Client: The site I want to bind mixes oily patches on a helix and a loop with an exposed strand edge and several acidic side chains. How can one antibody cover the greasy parts while satisfying the polar ones? The target is an ACT domain-containing protein from Nonomuraea, possibly just one domain of it.

Target sequence: MGEFTEVRATIDGHERAAELAHAILTAGLATSIDIAEAPVPHRAEPAWQLTLVTTARQLPLLERRIKDSGADLVSEPVELP

Starting antibody Fv: VH: EVQLVESGGGLVQPGGSLRLSCAASGFILLFAYLHWVRQAPGKGLEWVAVVRPFSGSTNYADSVKGRFTISADTSKNTAYLQMNSLRAEDTAVYYCSRGKAVNPGVFFYWGQGTLVTVSS VL: DIQMTQSPSSLSASVGDRVTITCRASQDIGNWLAWYQQKPGKAPKLLIYSASSLQSGVPSRFSGSRSGTDFTLTISSLQPEDFATYYCQQYYSSSGPGTFGQGTKVEIK

Predicted structure:
Amino acid sequence: MGEFTEVRATIDGHERAAELAHAILTAGLATSIDIAEAPVPHRAEPAWQLTLVTTARQLPLLERRIKDSGADLVSEPVELP
Amino acid sequence: EVQLVESGGGLVQPGGSLRLSCAASGFILLFAYLHWVRQAPGKGLEWVAVVRPFSGSTNYADSVKGRFTISADTSKNTAYLQMNSLRAEDTAVYYCSRGKAVNPGVFFYWGQGTLVTVSS
Amino acid sequence: DIQMTQSPSSLSASVGDRVTITCRASQDIGNWLAWYQQKPGKAPKLLIYSASSLQSGVPSRFSGSRSGTDFTLTISSLQPEDFATYYCQQYYSSSGPGTFGQGTKVEIK
């Protein structure tokens, strides 16, 4: 219960978001990632939202990687099948 | 905005082949789980196949194993379903659908579907 | 294989009625059940996942619940746009996204 955490981070730039996601998966810091457009109010260019699943043990390393890339994040516990 | 658009459906004889395409936009297919789900006329829904392009992993329903191949071209953000040795029971509307990181087996997004008719 | 038995196969109801649809799993599947709505000629639309979690944009008159292997979709006050076919889907199995129930058609009157 609560062994998994969903993390959401928003990145400006399609390539920057893809590069971060690739690095996270390659480092084994998440089991799955989605990357989708996120509309930004009052701005023509959309941002890109990463939605990731990780473990409580890996969460501090994942947060550091995301913060080092210049992004803020939110997280919440999730249950998986 | 996430969109999925299927194409390539049509009429084919038993034993024939077709390739379906699923053009994706508004998300990066490389990291996603992309599914095919079908619905025979007047019938319910049946999951067919899944691909995760990042790892290359795939899985198939028993009813199509050995006959269908799911794949993706991430440079085109497009998934495919190669259907070989088609049978009358493969007649259906074929949807592509996408899960999310938390629930990769739940169908959050659907295309409009493409009709495949297998008939003499 | 996990079988999903959905009931009833069809029902007739009036606008404003409370409607209840049931799915029973052939084995324990935890909370890993989703509900979909489908209108003729359209793709299905996700309503509920994880047995009771309402998908974004779905009206609050839809709710889901679980009791053991019995799962219920409830529409608290049926609206004209709710006349459709409803499917449950188990996604407990790791070998694929699982199986669907046979569907429940909700018709006017």

Consultant: Every verdict on binding here comes from evaluating a predicted structure, so structures and outcomes alike are computed, not measured. Numbering runs sequentially along each chain, and antibody residues are labelled heavy-chain or light-chain.

In the starting model, heavy-chain CDR-H1 runs along the target strand at I35 to E37, while heavy-chain F31 and F54 lie against the helix bearing H22 and L25. CDR-H3 meets target S32 to D34, and the light chain covers the target loop from E79 to P81. Each round is compared with the working design, the best one so far.

Client: Round 1 is heavy-chain G26->F/F31->Y, both in CDR-H1. What happens?

Consultant: The predicted effect is strongly negative. Heavy-chain F26 keeps the backbone hydrogen bond to target E37 and adds packing there. Heavy-chain Y31 still touches target A21, L25 and I35 and reaches I33, but gives up A18 and H22, and heavy-chain F54 also loses H22. A hydroxyl may fit poorly in this oily patch, or the loop may need glycine's flexibility; the pair cannot tell us which.

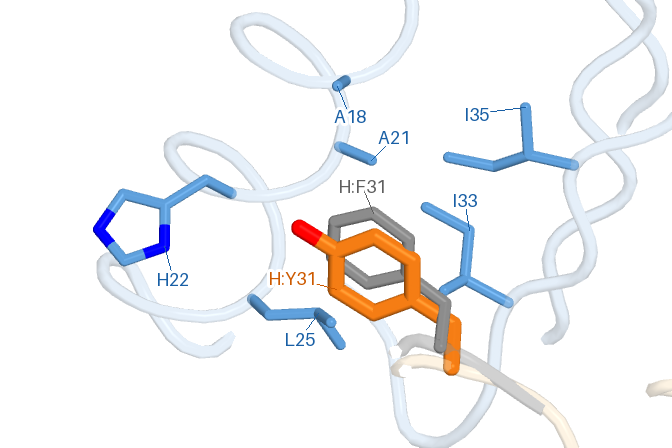
Heavy-chain F31->Y, with the old side chain gray, the new one orange, and target A18, A21, H22, L25, I33 and I35 blue. Dashes in these pictures mark polar contacts in a single prediction; the description keeps to bonds found in a majority of the models.

Client: And heavy-chain A101->R in CDR-H3, with light-chain Y91->F in CDR-L3?

Consultant: Together they have a large negative predicted effect, leaving no reliable model of the complex. Heavy-chain A101 normally sits against target S32, I33 and D34, its backbone hydrogen-bonded to S32 and D34, while light-chain Y91 rests on target P81. Arginine may be too long for so close an approach, but this round alone cannot assign the blame.

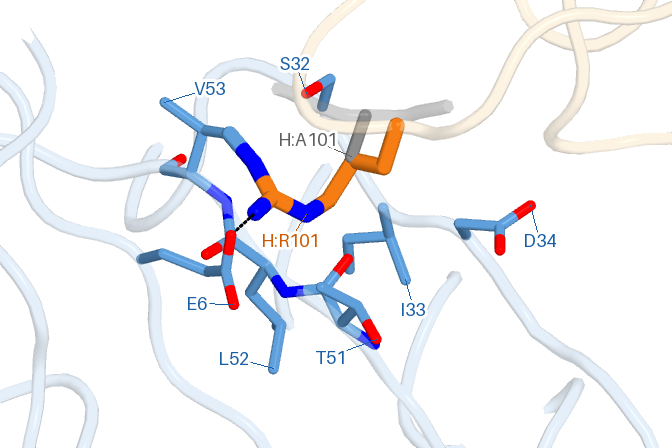
Heavy-chain A101->R, shown with target E6, S32, I33, D34, T51 and V53.

Client: What about heavy-chain K100->Y, also in CDR-H3?

Consultant: Its predicted effect is sharply negative. The lysine only grazes target D34, yet with tyrosine the antibody has no dependable placement. Plausibly the position needs a positive charge near that acid, or cannot accommodate a rigid ring.

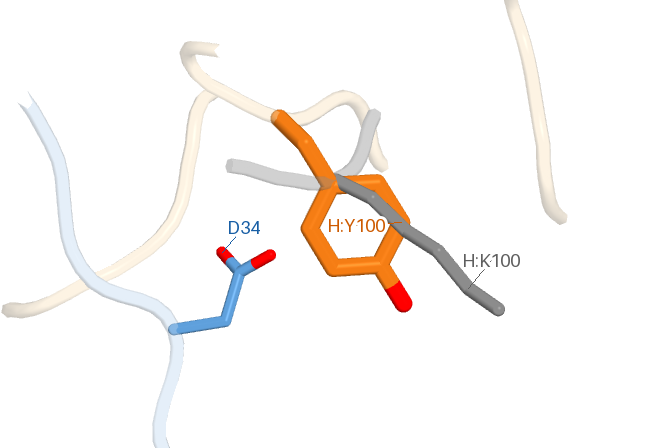
Heavy-chain K100->Y near target D34, with the variant laid onto the earlier design's pose.

Client: Round 4 tries heavy-chain F54->Y in CDR-H2.

Consultant: The predicted effect is positive, and Y54 enters the working design. The ring still lies on target H22 and L25, and tyrosine adds a hydrogen bond to H22, although heavy-chain F31 loses its contact with that histidine in this model. The likely advantage is a hydroxyl that finds a partner without sacrificing the ring's packing.

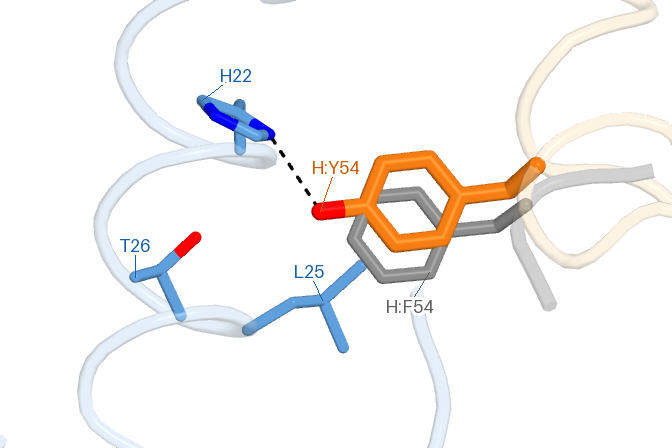
Heavy-chain F54->Y beside target H22, L25 and T26.

Client: How does heavy-chain K100->R fare alongside light-chain Y92->S in CDR-L3?

Consultant: The pair has a positive predicted effect, so both changes are carried forward. Where lysine hardly reached target D34, heavy-chain R100 forms a salt bridge with it and a hydrogen bond to target T51. Arginine's broad charged tip is well suited to serving two partners. A backbone hydrogen bond between heavy-chain E1 and target E37, seen at the start, also reappears. Light-chain position 92 has no lasting target contact either way, so arginine is the likelier contributor, though it is not isolated.

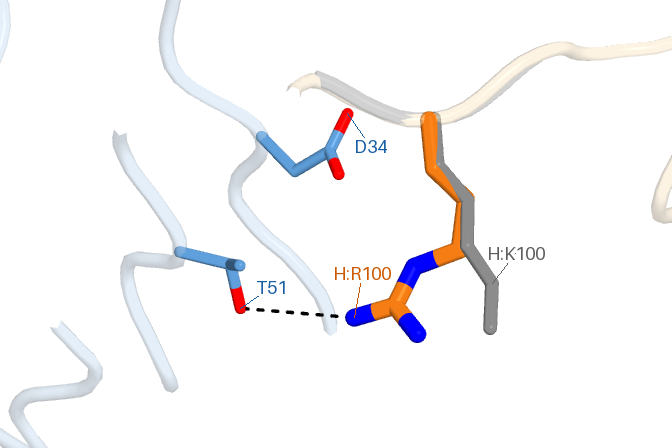
Heavy-chain K100->R with target D34 and T51.

Client: What does light-chain W32->Y do in CDR-L1?

Consultant: It has a negative predicted effect, so tryptophan stays. Its double ring spans target E79, L80 and P81, whereas tyrosine covers only P81 and hydrogen-bonds to its backbone. Light-chain Y91 also loses P81, and the hydrogen bonds from heavy-chain E1 and R100 to target E37 and T51 disappear. One new polar contact apparently cannot repay the lost surface.

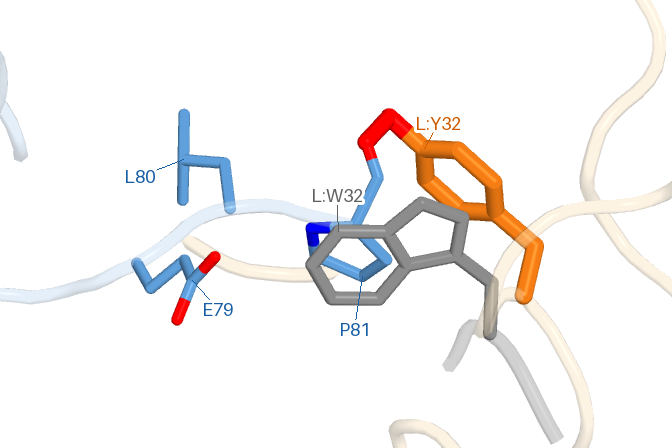
Light-chain W32->Y against target E79, L80 and P81.

Client: Round 7 is heavy-chain F31->I by itself.

Consultant: Here the predicted effect is strongly negative. Phenylalanine bridges target A18, A21, H22 and L25 on the helix and I35 on the strand; with isoleucine, no trustworthy binding arrangement emerges. Both are hydrophobic, so the reach and flat shape of the ring probably matter.

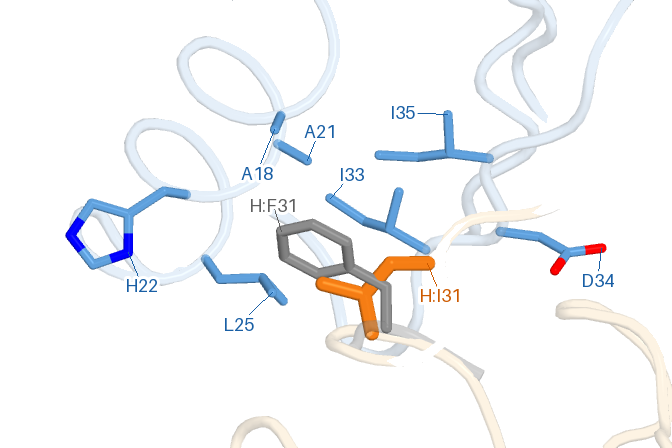
Heavy-chain F31->I among target A18, A21, H22, L25 and I35.

Client: And the combination heavy-chain F31->I/R100->A?

Consultant: Heavily negative in the predictions, with no convincing complex. It removes both the ring on the target helix and the arginine serving target D34 and T51. Since isoleucine alone is so damaging, we cannot tell what alanine costs.

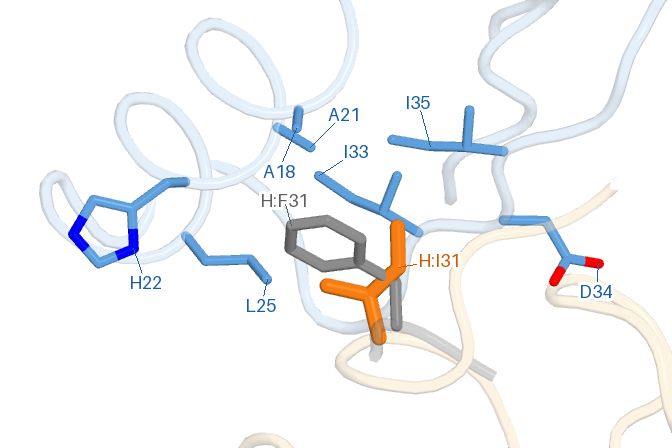
Heavy-chain F31->I from the paired change, with target A18, A21, H22, L25, D34 and I35.

Client: What comes of light-chain W32->M?

Consultant: A large negative effect is predicted. Methionine keeps no stable contact with the target, abandoning tryptophan's hold on E79 to P81. Heavy-chain E1 and R100 again lose their hydrogen bonds to target E37 and T51, and heavy-chain V102 leaves target E6. Tryptophan ranks above tyrosine and far above methionine, suggesting that this loop wants a broad aromatic face.

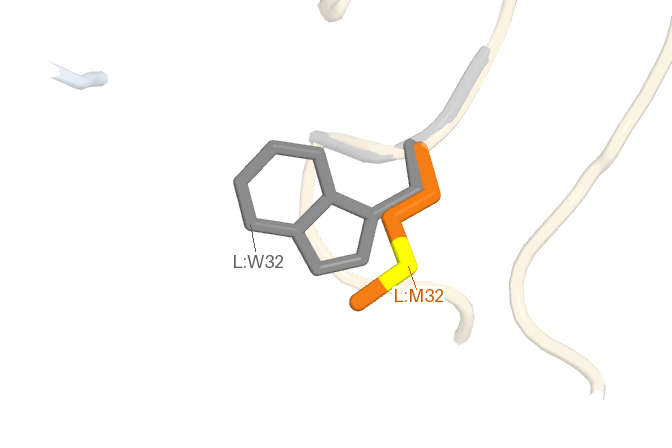
Light-chain W32->M, with the old binder laid onto the new pose.

Client: Round 10 makes two CDR-H3 changes, heavy-chain R100->Y/V102->I.

Consultant: Their predicted effect is strongly negative, and the antibody's position becomes uncertain. Tyrosine removes the salt bridge to target D34, while isoleucine enlarges a side chain resting on target E6 and V53. Tyrosine at heavy-chain 100 already fares badly alone, so isoleucine need not be responsible.

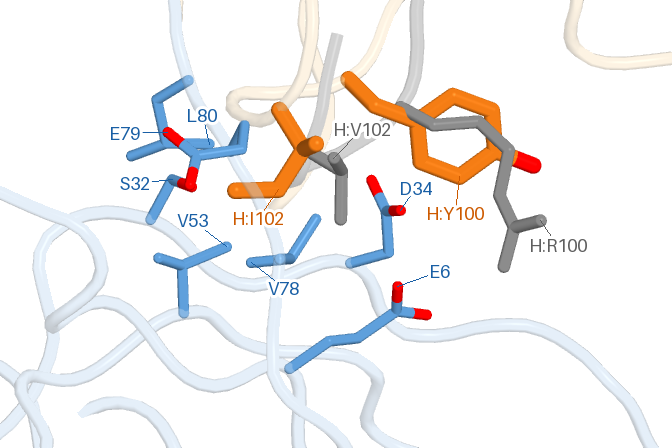
Heavy-chain R100->Y/V102->I near target E6, S32, D34 and V53, with the variant laid onto the earlier design's pose.

Client: What about heavy-chain V102->G?

Consultant: The predicted effect is about neutral, and the working design keeps valine. Glycine gives up the packing on target E6 and V53 but makes a backbone hydrogen bond to target S32, as heavy-chain A101 loses its own bond to that serine. The heavy-chain E1 and R100 hydrogen bonds go too. These contacts do not explain the even result, but valine's packing seems dispensable.

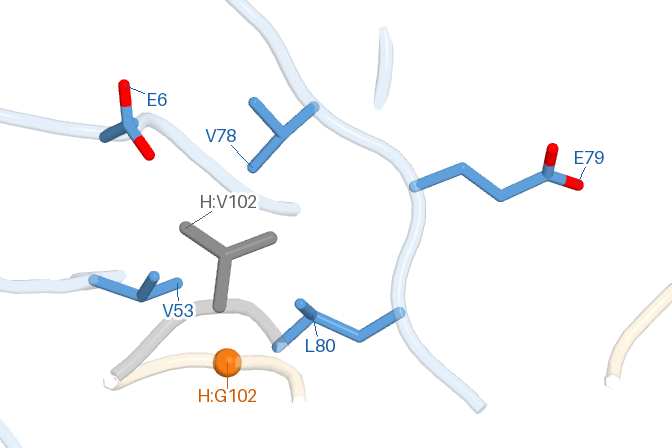
Heavy-chain V102->G with target E6, V53 and V78 to L80.

Client: How does heavy-chain I28->P behave in CDR-H1?

Consultant: Essentially no effect is predicted, so it is not adopted. Isoleucine lies against target H14, I35 and W48 and shares a backbone hydrogen bond with I35. Proline, which lacks a backbone NH, only brushes I35, and heavy-chain E1, G26 and F27 let go of target A36 and E37. Meanwhile, heavy-chain F31 gains a backbone hydrogen bond with target I33, and heavy-chain Y33 packs against and hydrogen-bonds to target T31. The grip seems to shift along the strand, with gains offsetting losses.

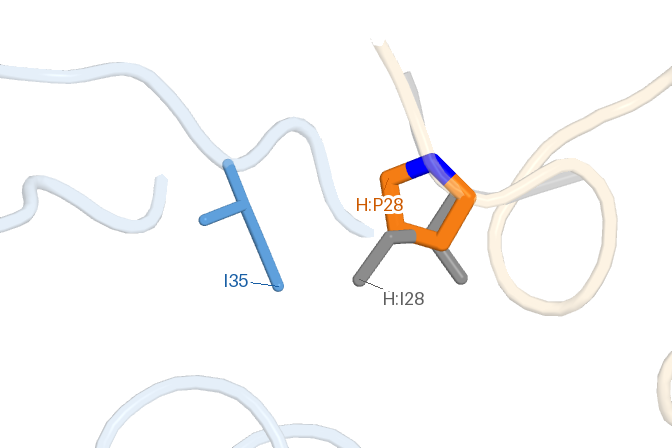
Heavy-chain I28->P near target I35, with the old binder laid onto the new pose.

Client: Round 13 is heavy-chain G105->Q, farther along CDR-H3.

Consultant: That is neutral in the predictions, and glycine remains. Neither residue touches the target consistently, so the added amide has no steady partner there. Heavy-chain R100 loses its hydrogen bond to target T51 without evident cost.

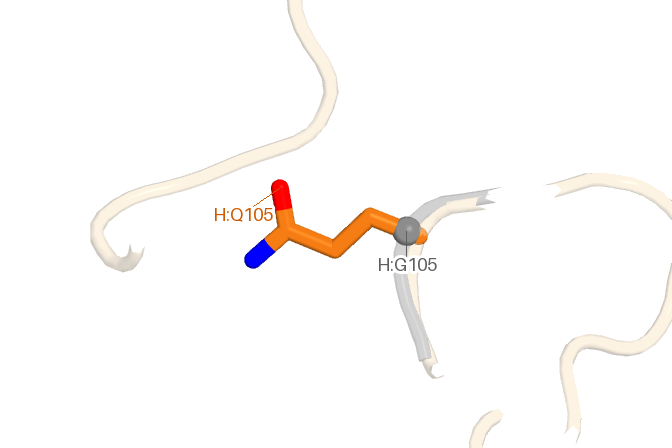
A close-up of heavy-chain G105->Q.

Client: And light-chain N31->K in CDR-L1?

Consultant: A positive effect is predicted, and the working design takes the lysine. Asparagine makes no persistent target contact, whereas lysine lies along target E79 and forms a salt bridge with it. Its length and charge probably let it engage an acid that neighboring light-chain W32 only packs against.

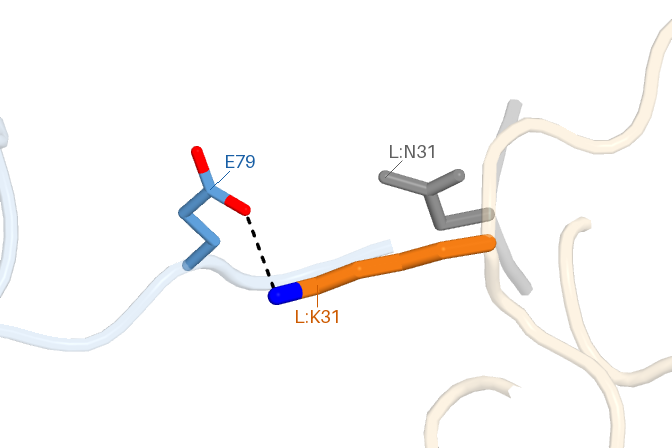
Light-chain N31->K with target E79.

Client: What happens with heavy-chain F31->I/V102->Y?

Consultant: The predicted effect is severely negative, and no credible pose results. The ring leaves the target's helix patch, and a bulky residue replaces the valine at target E6 and V53. Heavy-chain F31->I could account for this alone, so tyrosine's own effect remains unknown.

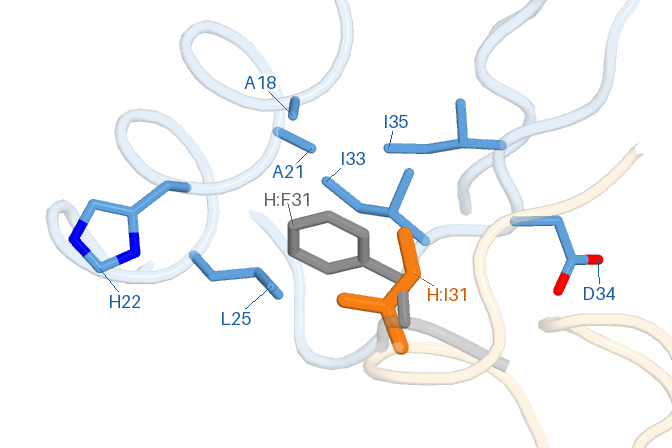
Heavy-chain F31->I, paired here with V102->Y, shown with target A18, A21, H22, L25 and I35.

Client: Round 16 is light-chain Y91->F on its own.

Consultant: Its predicted effect is roughly nil, and tyrosine is retained. Either ring rests on target P81, so the hydroxyl appears unnecessary. This points to heavy-chain A101->R as the likely culprit in round 2, although the working design has changed since then.

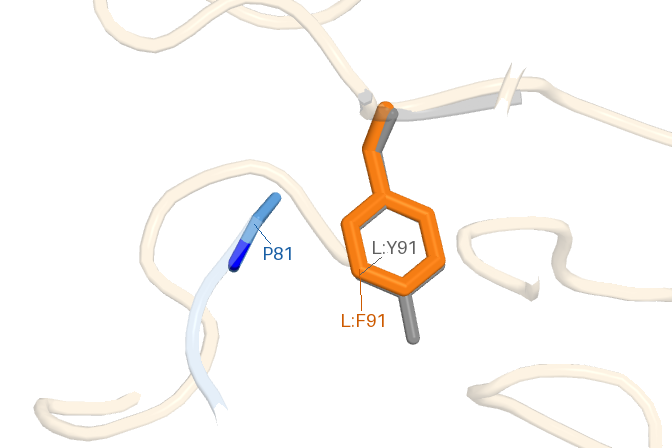
Light-chain Y91->F against target P81.

Client: Which design comes out best overall?

Consultant: The one carrying heavy-chain F54->Y/K100->R and light-chain N31->K/Y92->S. Its predicted binding is far better than the start's, and its interface is modelled with confidence.

Final sequence: VH: EVQLVESGGGLVQPGGSLRLSCAASGFILLFAYLHWVRQAPGKGLEWVAVVRPYSGSTNYADSVKGRFTISADTSKNTAYLQMNSLRAEDTAVYYCSRGRAVNPGVFFYWGQGTLVTVSS VL: DIQMTQSPSSLSASVGDRVTITCRASQDIGKWLAWYQQKPGKAPKLLIYSASSLQSGVPSRFSGSRSGTDFTLTISSLQPEDFATYYCQQYSSSSGPGTFGQGTKVEIK

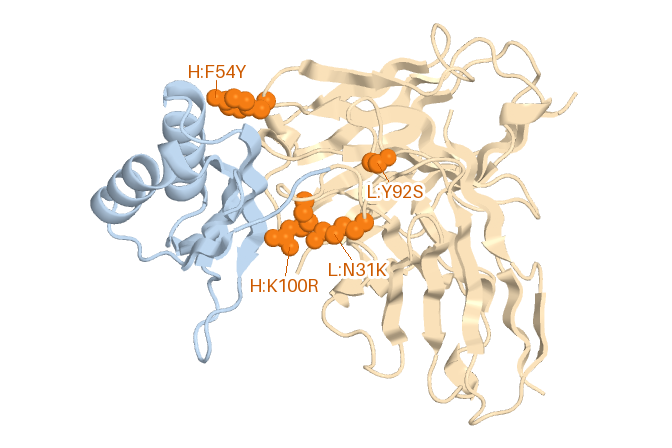
The whole final complex, with the target pale blue, the antibody pale orange, and side chains that differ from the start as orange spheres.

Client: So what does this target want from a binder?

Consultant: The predictions favor aromatic rings on its hydrophobic patches and positive charges beside its acids. The main rings are phenylalanine at heavy-chain 31, between the target's helix and strand, and tryptophan at light-chain 32, across target E79 to P81. Tyrosine suits heavy-chain 54, where it can hydrogen-bond to target H22, and either tyrosine or phenylalanine serves at light-chain 91.

For charge, they favor arginine at heavy-chain 100, joining heavy-chain R98 on target D34, and lysine at light-chain 31 for target E79. Heavy-chain 101 is probably best kept small, with its backbone close to the target strand. Heavy-chain 28, 102 and 105 each tolerate the one substitution tried there alone, without gain.

What the predictions advise against is isoleucine at heavy-chain 31, tyrosine at heavy-chain 100, the heavy-chain G26->F/F31->Y pair, and shrinking the tryptophan at light-chain 32. The favored design keeps its broad packing and adds polar groups where a target partner is within reach.